# Mutating a minibinder against a phosphoribosyltransferase domain

The target is a bacterial phosphoribosyltransferase domain-containing protein.

Target sequence: MDKARIERSLKRMAIELWERITPEQELVIVGLNERGFATAKVLFEYLKPFHNESAIDLIQYDVKNLTHNKPLPECSEKFVLIIDDVIFSGKTMFDAVSAIISAGEPERIEVLTLLDRGHRKYPIKSNITGMTVPTKMGEHVEVMLSKEKPEQVVLFKNT

Starting binder: MKEHLKEKLRKKLRKFLPPPGPDVFENLMEFVDKKLEYEGFTEEEKEEVKEIVREVAEENPYNPVDLKELMLKIRKAIKELKELIDEEN

The two are predicted to dock like this:
Amino acid sequence: MDKARIERSLKRMAIELWERITPEQELVIVGLNERGFATAKVLFEYLKPFHNESAIDLIQYDVKNLTHNKPLPECSEKFVLIIDDVIFSGKTMFDAVSAIISAGEPERIEVLTLLDRGHRKYPIKSNITGMTVPTKMGEHVEVMLSKEKPEQVVLFKNT
Amino acid sequence: MKEHLKEKLRKKLRKFLPPPGPDVFENLMEFVDKKLEYEGFTEEEKEEVKEIVREVAEENPYNPVDLKELMLKIRKAIKELKELIDEEN
Repeated sequence: MDKARIERSLKRMAIELWERITPEQELVIVGLNERGFATAKVLFEYLKPFHNESAIDLIQYDVKNLTHNKPLPECSEKFVLIIDDVIFSGKTMFDAVSAIISAGEPERIEVLTLLDRGHRKYPIKSNITGMTVPTKMGEHVEVMLSKEKPEQVVLFKNT
Repeated sequence: MKEHLKEKLRKKLRKFLPPPGPDVFENLMEFVDKKLEYEGFTEEEKEEVKEIVREVAEENPYNPVDLKELMLKIRKAIKELKELIDEEN
């Protein structure tokens, strides 16, 4: 999967998101880990022409190393967008949702993912999905970054 | 906590609390514990609420649900219970 297809998917996702928000809506965009944050940054750039940039708080949340995180921003009565590059088991997204809901009262929470591998242990729906790439046992998919942007999707096989 | 409050919680949870599957249920219970702690429940109250959540979950057959939506409904039920407890104290 090449850079052009990734860019088209992220652009479509941004349009879908824009259809669900108002220009004055306060947004908290939470990118999960390094690759989720890279994905979130690209979506943020696509939103800037259509939304008040000062109404957007873009943060990275490290699910694996909680000690690296700053305190979550105030999310009460805000539209929270949780973004990851790949969703598979759903554990990462479950942990992020748990953290946000435990600490506040967001008006809305939407889940956005570039790639959905299917096969969910934690059944959290991706509200806006770039592409669905079902994988088998022993396969995994990675979004490769170049200059902190998603630029390639690579399938690995362990067989 | 008072029995009528426990019964209100049971009735509310029965409307939406099918088990999400045994593999993830204990992680859901960890979320429940965190939310109860954040809202200021005592340890006795936390144990009573968690027991009710388990009882209601065990009464229901598995049902496909969006886990995010389930967590939001649980959060709402816990917060409403806290308000009722505070009103009676």

Every structure and every effect on binding here is a computational prediction, not a measurement.

## Step 1: F31L+K34S+M71W

What is F31L+K34S+M71W likely to do to binding, with the starting binder as the template?

Result: Likely diminish it greatly. In the template, F31 lies against target S98 and I101, M71 meets F94, V97 and S98 on the same target helix, and binder K34 only grazes the surface. The variant cannot be placed reliably. Shrinking one hydrophobic side chain while enlarging another may spoil the fit, but no mutation can be blamed individually.

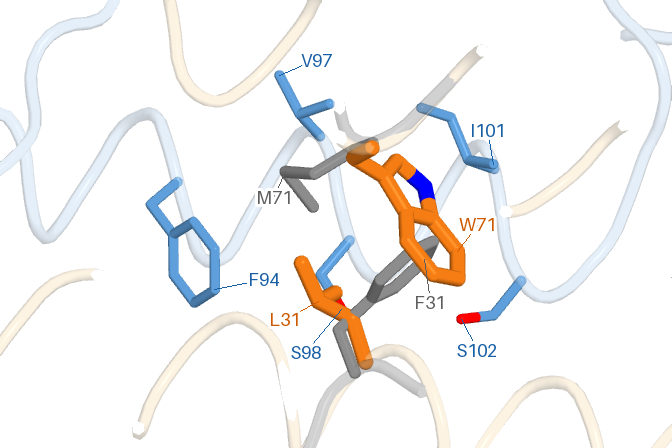
M71W and F31L, laid onto the template's pose near target F94, S98 and I101, with old side chains gray, new ones orange and target residues blue. These views use one predicted model apiece and draw its polar contacts as dashes; the text follows the consensus of the predictions, so the two can differ.

## Step 2: D66M

Say we engineer D66M into the binder. Is the prediction a gain, a loss or no real change in binding?

Result: A large loss. Binder D66 sits in a loop against target K125, and with methionine there, no dependable binding mode emerges. The aspartate's negative charge plausibly complements the lysine in a way a neutral side chain cannot.

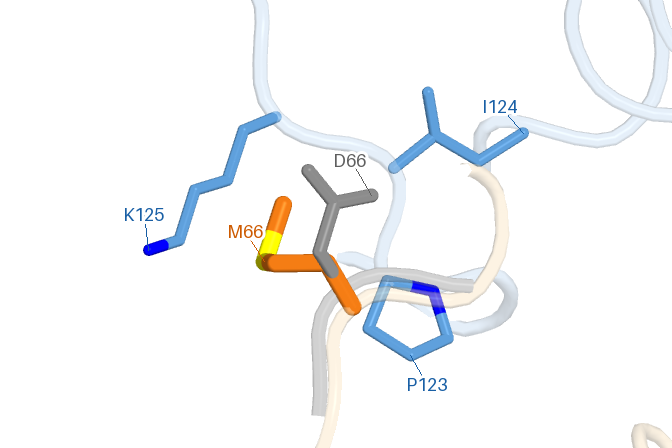
D66M, laid onto the template's pose beside target P123, I124 and K125.

## Step 3: L28M+K35S+D66Y

Is L28M+K35S+D66Y predicted to be harmful or helpful?

Result: Very harmful, apparently. Binder L28 only brushes target F94, but binder K35 hydrogen-bonds to the target's I101 backbone, touches S102 and forms a salt bridge with E105. The variant's placement is uncertain. Losing D66 again could be enough to explain this, though the three effects cannot be separated.

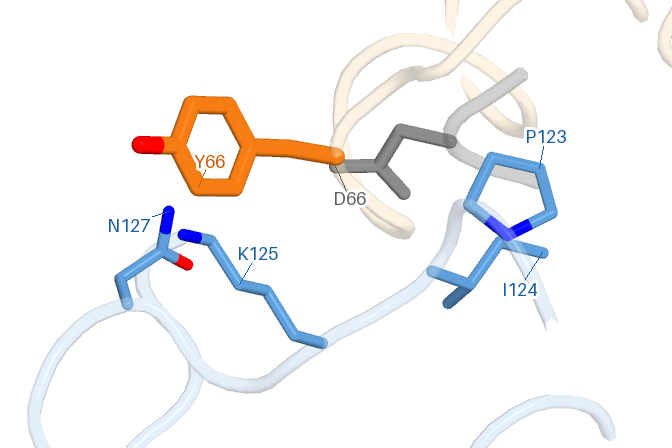
D66Y beside target P123, I124, K125 and N127.

## Step 4: V24Q+N27E+K79R

Is V24Q+N27E+K79R expected to be deleterious to binding?

Result: Yes, strongly so. On binder helix 2, V24 rests against target K121 and Y122, while N27 contacts target F94 and hydrogen-bonds to Y122. Binder K79 hardly reaches target E105. The variant yields no trustworthy complex, perhaps because added polarity and charge suit the two aromatic rings poorly.

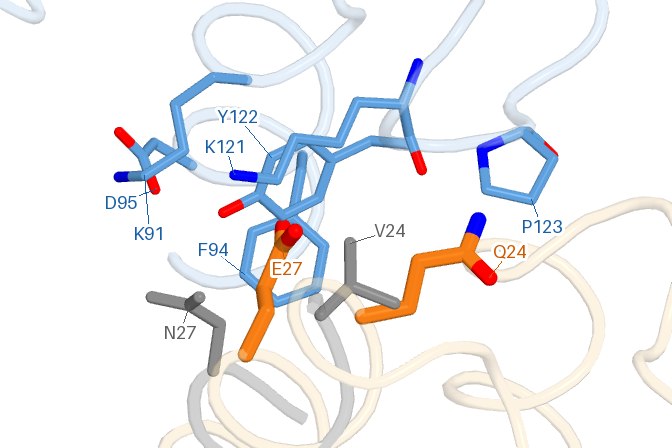
N27E and V24Q, laid onto the template's pose near target F94, K121 and Y122.

## Step 5: D66T+L67I+M71S

Which better describes the modelled D66T+L67I+M71S variant: a stronger binder than the template, or a weaker one?

Result: A much weaker one. L67, on binder helix 4, nestles among target F94, Y122, P123 and I124, and its backbone hydrogen-bonds to that of P123. The variant has no clear position on the target. Reshaping this leucine, trimming binder M71 to a small polar serine and removing the charge of D66 could each contribute.

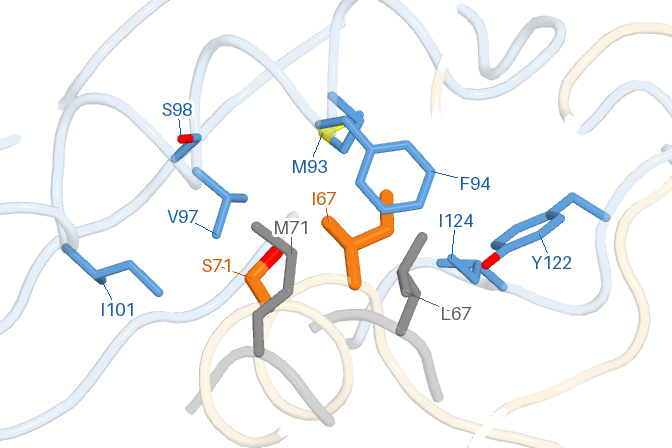
L67I and M71S near target F94, V97, S98, Y122 and I124.

## Step 6: R75Q

What is R75Q likely to do to binding?

Result: Likely enhance it, and this variant becomes the template. R75, on binder helix 4, contacts target I101 and forms a salt bridge with E105. Glutamine touches both without the charge pairing.

Nearby, binder K68 gains contact with target I124 and moves its hydrogen bond from the target backbone at I109 to that at K125. Binder L72 reaches target I109, while binder K35 loses its salt bridge to target E105. The benefit may come from this wider resettling more than from glutamine itself.

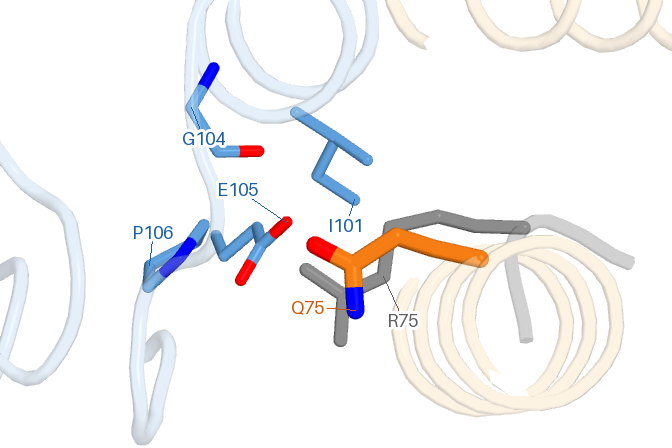
R75Q beside target I101, G104, E105 and P106.

## Step 7: L67D

Say we put L67D into the template, which now carries R75Q. Should we expect a gain, a loss or no real change in binding?

Result: A large loss. Leucine fills the largely nonpolar patch formed by target F94, Y122, P123 and I124, and the aspartate variant finds no convincing fit. Burying a carboxylate there probably strips it of water without supplying a compensating partner.

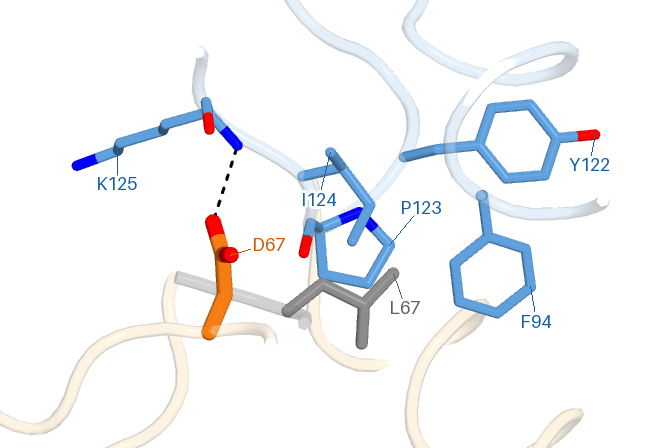
L67D among target F94, Y122, P123, I124 and K125.

## Step 8: Y38K+E58K+L67F

Does the prediction make Y38K+E58K+L67F harmful or helpful?

Result: Very harmful, apparently. Binder Y38 lies over target S102 and A103 and hydrogen-bonds to the A103 backbone, whereas binder E58 makes no lasting target contact. The variant's own contacts cannot be read with confidence. Phenylalanine may be too bulky for the site of binder L67, and lysine lacks tyrosine's flat ring, but neither idea is tested alone.

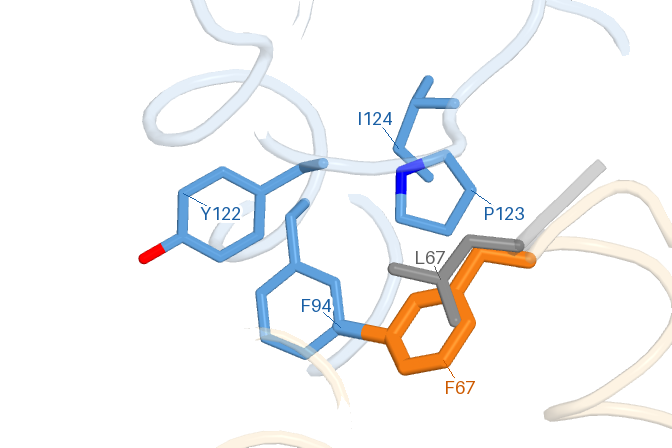
L67F among target F94, Y122, P123 and I124.

## Step 9: K35V

Is K35V predicted to be deleterious to binding of the target?

Result: No; it is predicted to be advantageous, and it joins R75Q in the template. K35, on binder helix 2, touches target I101 and hydrogen-bonds to the backbone of I101 and G104. Valine gives up those bonds and sits against target S102. With the lysine's salt bridge already gone, a compact side chain may cost less to hold in place than a long, charged one, though the contacts alone do not explain the gain.

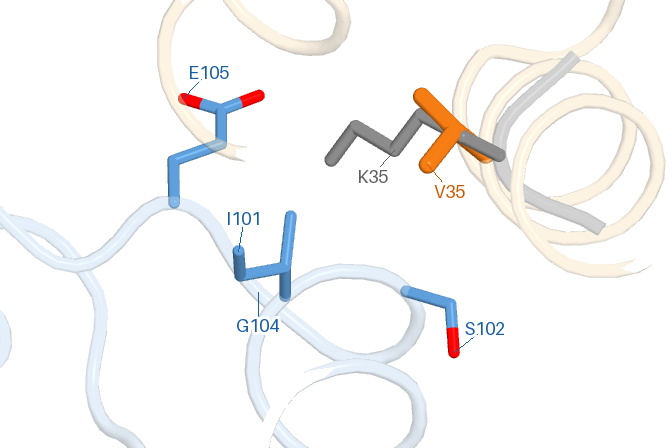
K35V beside target I101, S102, G104 and E105.

## Step 10: L72W

Is the L72W variant computed to be a stronger binder than the template, or a weaker one?

Result: A much weaker one. L72, on binder helix 4, contacts target I101 and I109. Tryptophan keeps both and adds target P106, E107 and R108. Binder F31 also gains target S102, while binder Q75 loses target E105. The broader contact does not account for the outcome; possibly the large ring fits only with strain or covers polar groups that prefer water.

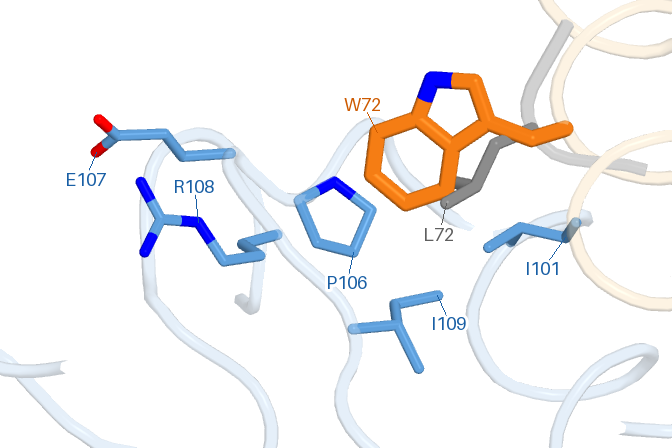
L72W near target I101, P106, E107, R108 and I109.

## Step 11: D23Y+M71W+K79Y

What is D23Y+M71W+K79Y likely to do to binding?

Result: Likely diminish it sharply. Binder D23 lies against target K121, and binder K79 now forms a salt bridge with target E105, so the tyrosines remove complementary charges. No reliable arrangement is found for the variant. Both variants containing M71W fare badly, suggesting limited room against target F94, V97 and S98, but each carries other mutations too.

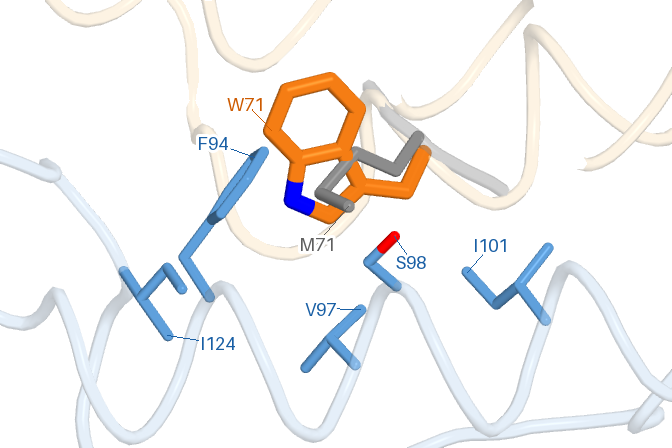
M71W, laid onto the template's pose near target F94, V97, S98 and I101.

## Step 12: V24Y+D66P+K79R

Say we engineer V24Y+D66P+K79R into the binder. Gain, loss or no real change in predicted binding?

Result: A large loss. In this template D66 both touches target K125 and hydrogen-bonds to its backbone, and the variant cannot be positioned with any certainty. Proline removes the carboxylate and constrains the loop, tyrosine may crowd target K121 and Y122, and arginine may alter the pairing with target E105. Their shares are unknown.

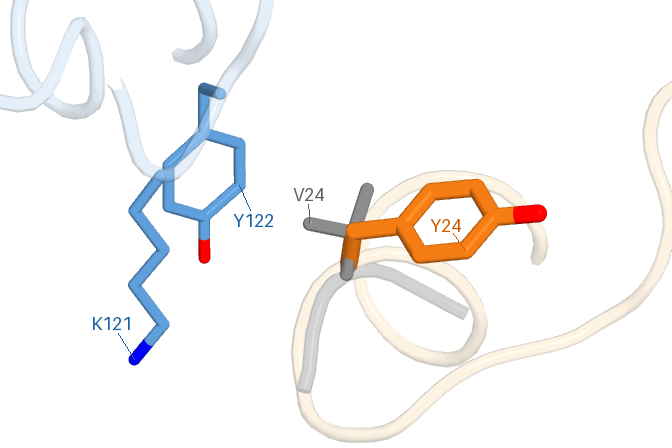
V24Y, laid onto the template's pose beside target K121 and Y122.

## Step 13: Y38K+V53I+L67N

Is Y38K+V53I+L67N expected to be harmful or helpful?

Result: Very harmful, apparently. Binder V53, on helix 3, has no consistent target contact, but Y38 covers target S102, A103 and G104, and binder L67 occupies the patch around target F94. The variant's binding mode is unresolved. A polar asparagine in that patch is a reasonable suspect, as is losing the tyrosine ring.

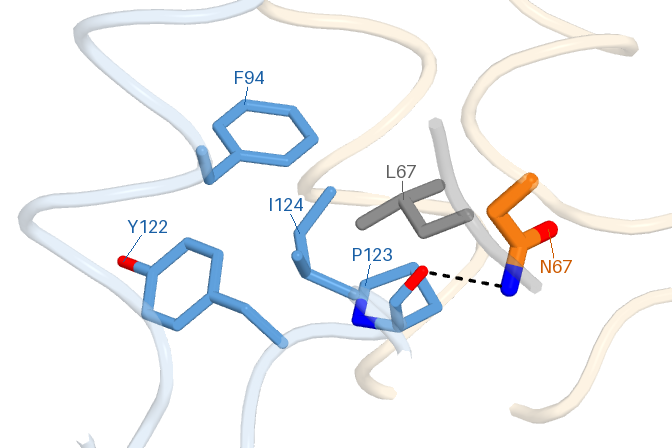
L67N among target F94, Y122, P123 and I124.

## Step 14: L67H

Is L67H deleterious to modelled binding?

Result: Yes, severely. Leucine's contacts with target F94, Y122, P123 and I124 give way to an ill-defined complex. Histidine is more polar and differently shaped. Together with the other replacements here, this suggests the site favors both leucine's hydrophobicity and its shape.

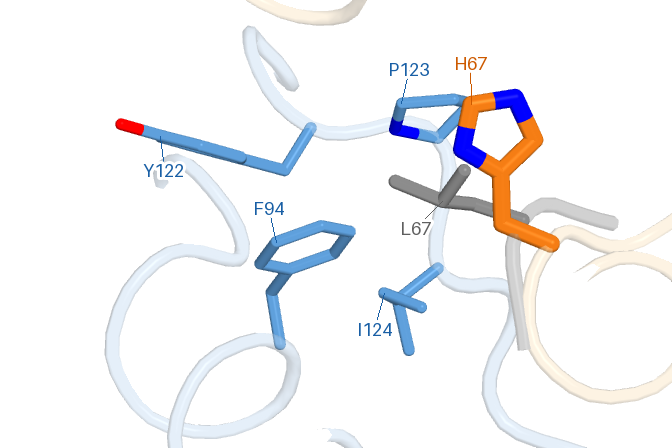
L67H among target F94, Y122, P123 and I124.

## Step 15: P22E+K73F+Q75R

Which better describes the prediction for P22E+K73F+Q75R: a stronger binder than the template, or a weaker one?

Result: A stronger binder, and all three mutations are kept. Like glutamine, the restored R75 touches target I101 and E105, and it adds hydrogen bonds to the target backbone at I101 and S102. Binder positions 22 and 73 make no persistent target contact before or after. Meanwhile binder Y38, L67 and L72 lose contact with target S102, I124 and I109, respectively.

Since removing arginine helps in step 6, its value may depend on its surroundings: with binder K35 replaced, it may inherit the bond to target I101. The other two mutations could instead act through the binder's fold, so none earns sole credit.

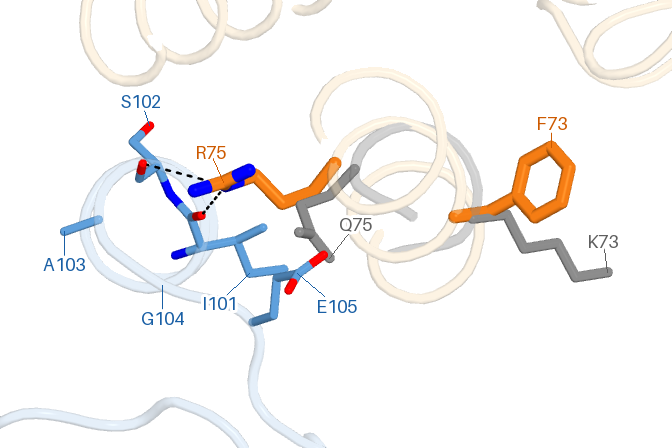
Q75R and K73F, with target I101, S102, A103, G104 and E105.

## P22E+K35V+K73F relative to the start

The step 15 variant is the best overall. Its interface is confidently modelled, and it is predicted to bind far better than the starting design.

Final binder: MKEHLKEKLRKKLRKFLPPPGEDVFENLMEFVDKVLEYEGFTEEEKEEVKEIVREVAEENPYNPVDLKELMLFIRKAIKELKELIDEEN

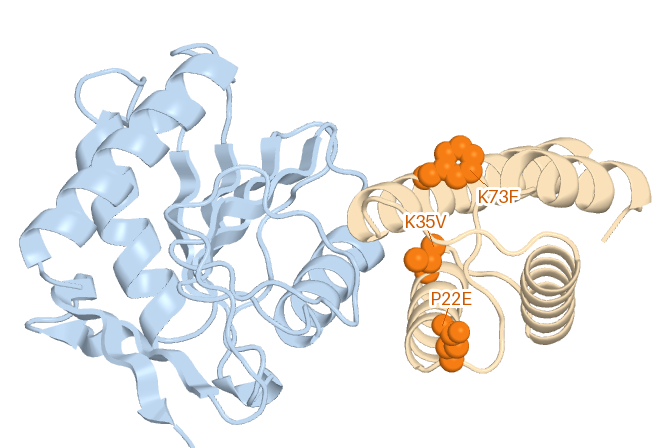
The whole final complex, target pale blue and binder pale orange, with the side chains changed by P22E, K35V and K73F as orange spheres.

## What this target wants from a binder

The predictions favor a closely fitted hydrophobic center: binder L67 among target F94, Y122 and P123, with binder F31, M71 and L72 along the target helix from F94 to I101. Single mutations support the two leucines, while the evidence for F31 and M71 comes only from combinations.

Around that center, they favor aspartate at binder position 66 beside target K125, and compact valine over lysine at binder position 35. The best design also pairs binder D23 with target K121 and binder K79 with target E105, sets binder V24 and N27 against target Y122, and reaches the target backbone through binder Y38, K68 and R75. Position 75 accepts glutamine or arginine, apparently depending on context.

The predictions argue against polar or charged residues at binder position 67, removing the aspartate at 66, and tryptophan at 72 or, less certainly, 71. Touching more of the target does not by itself improve predicted binding.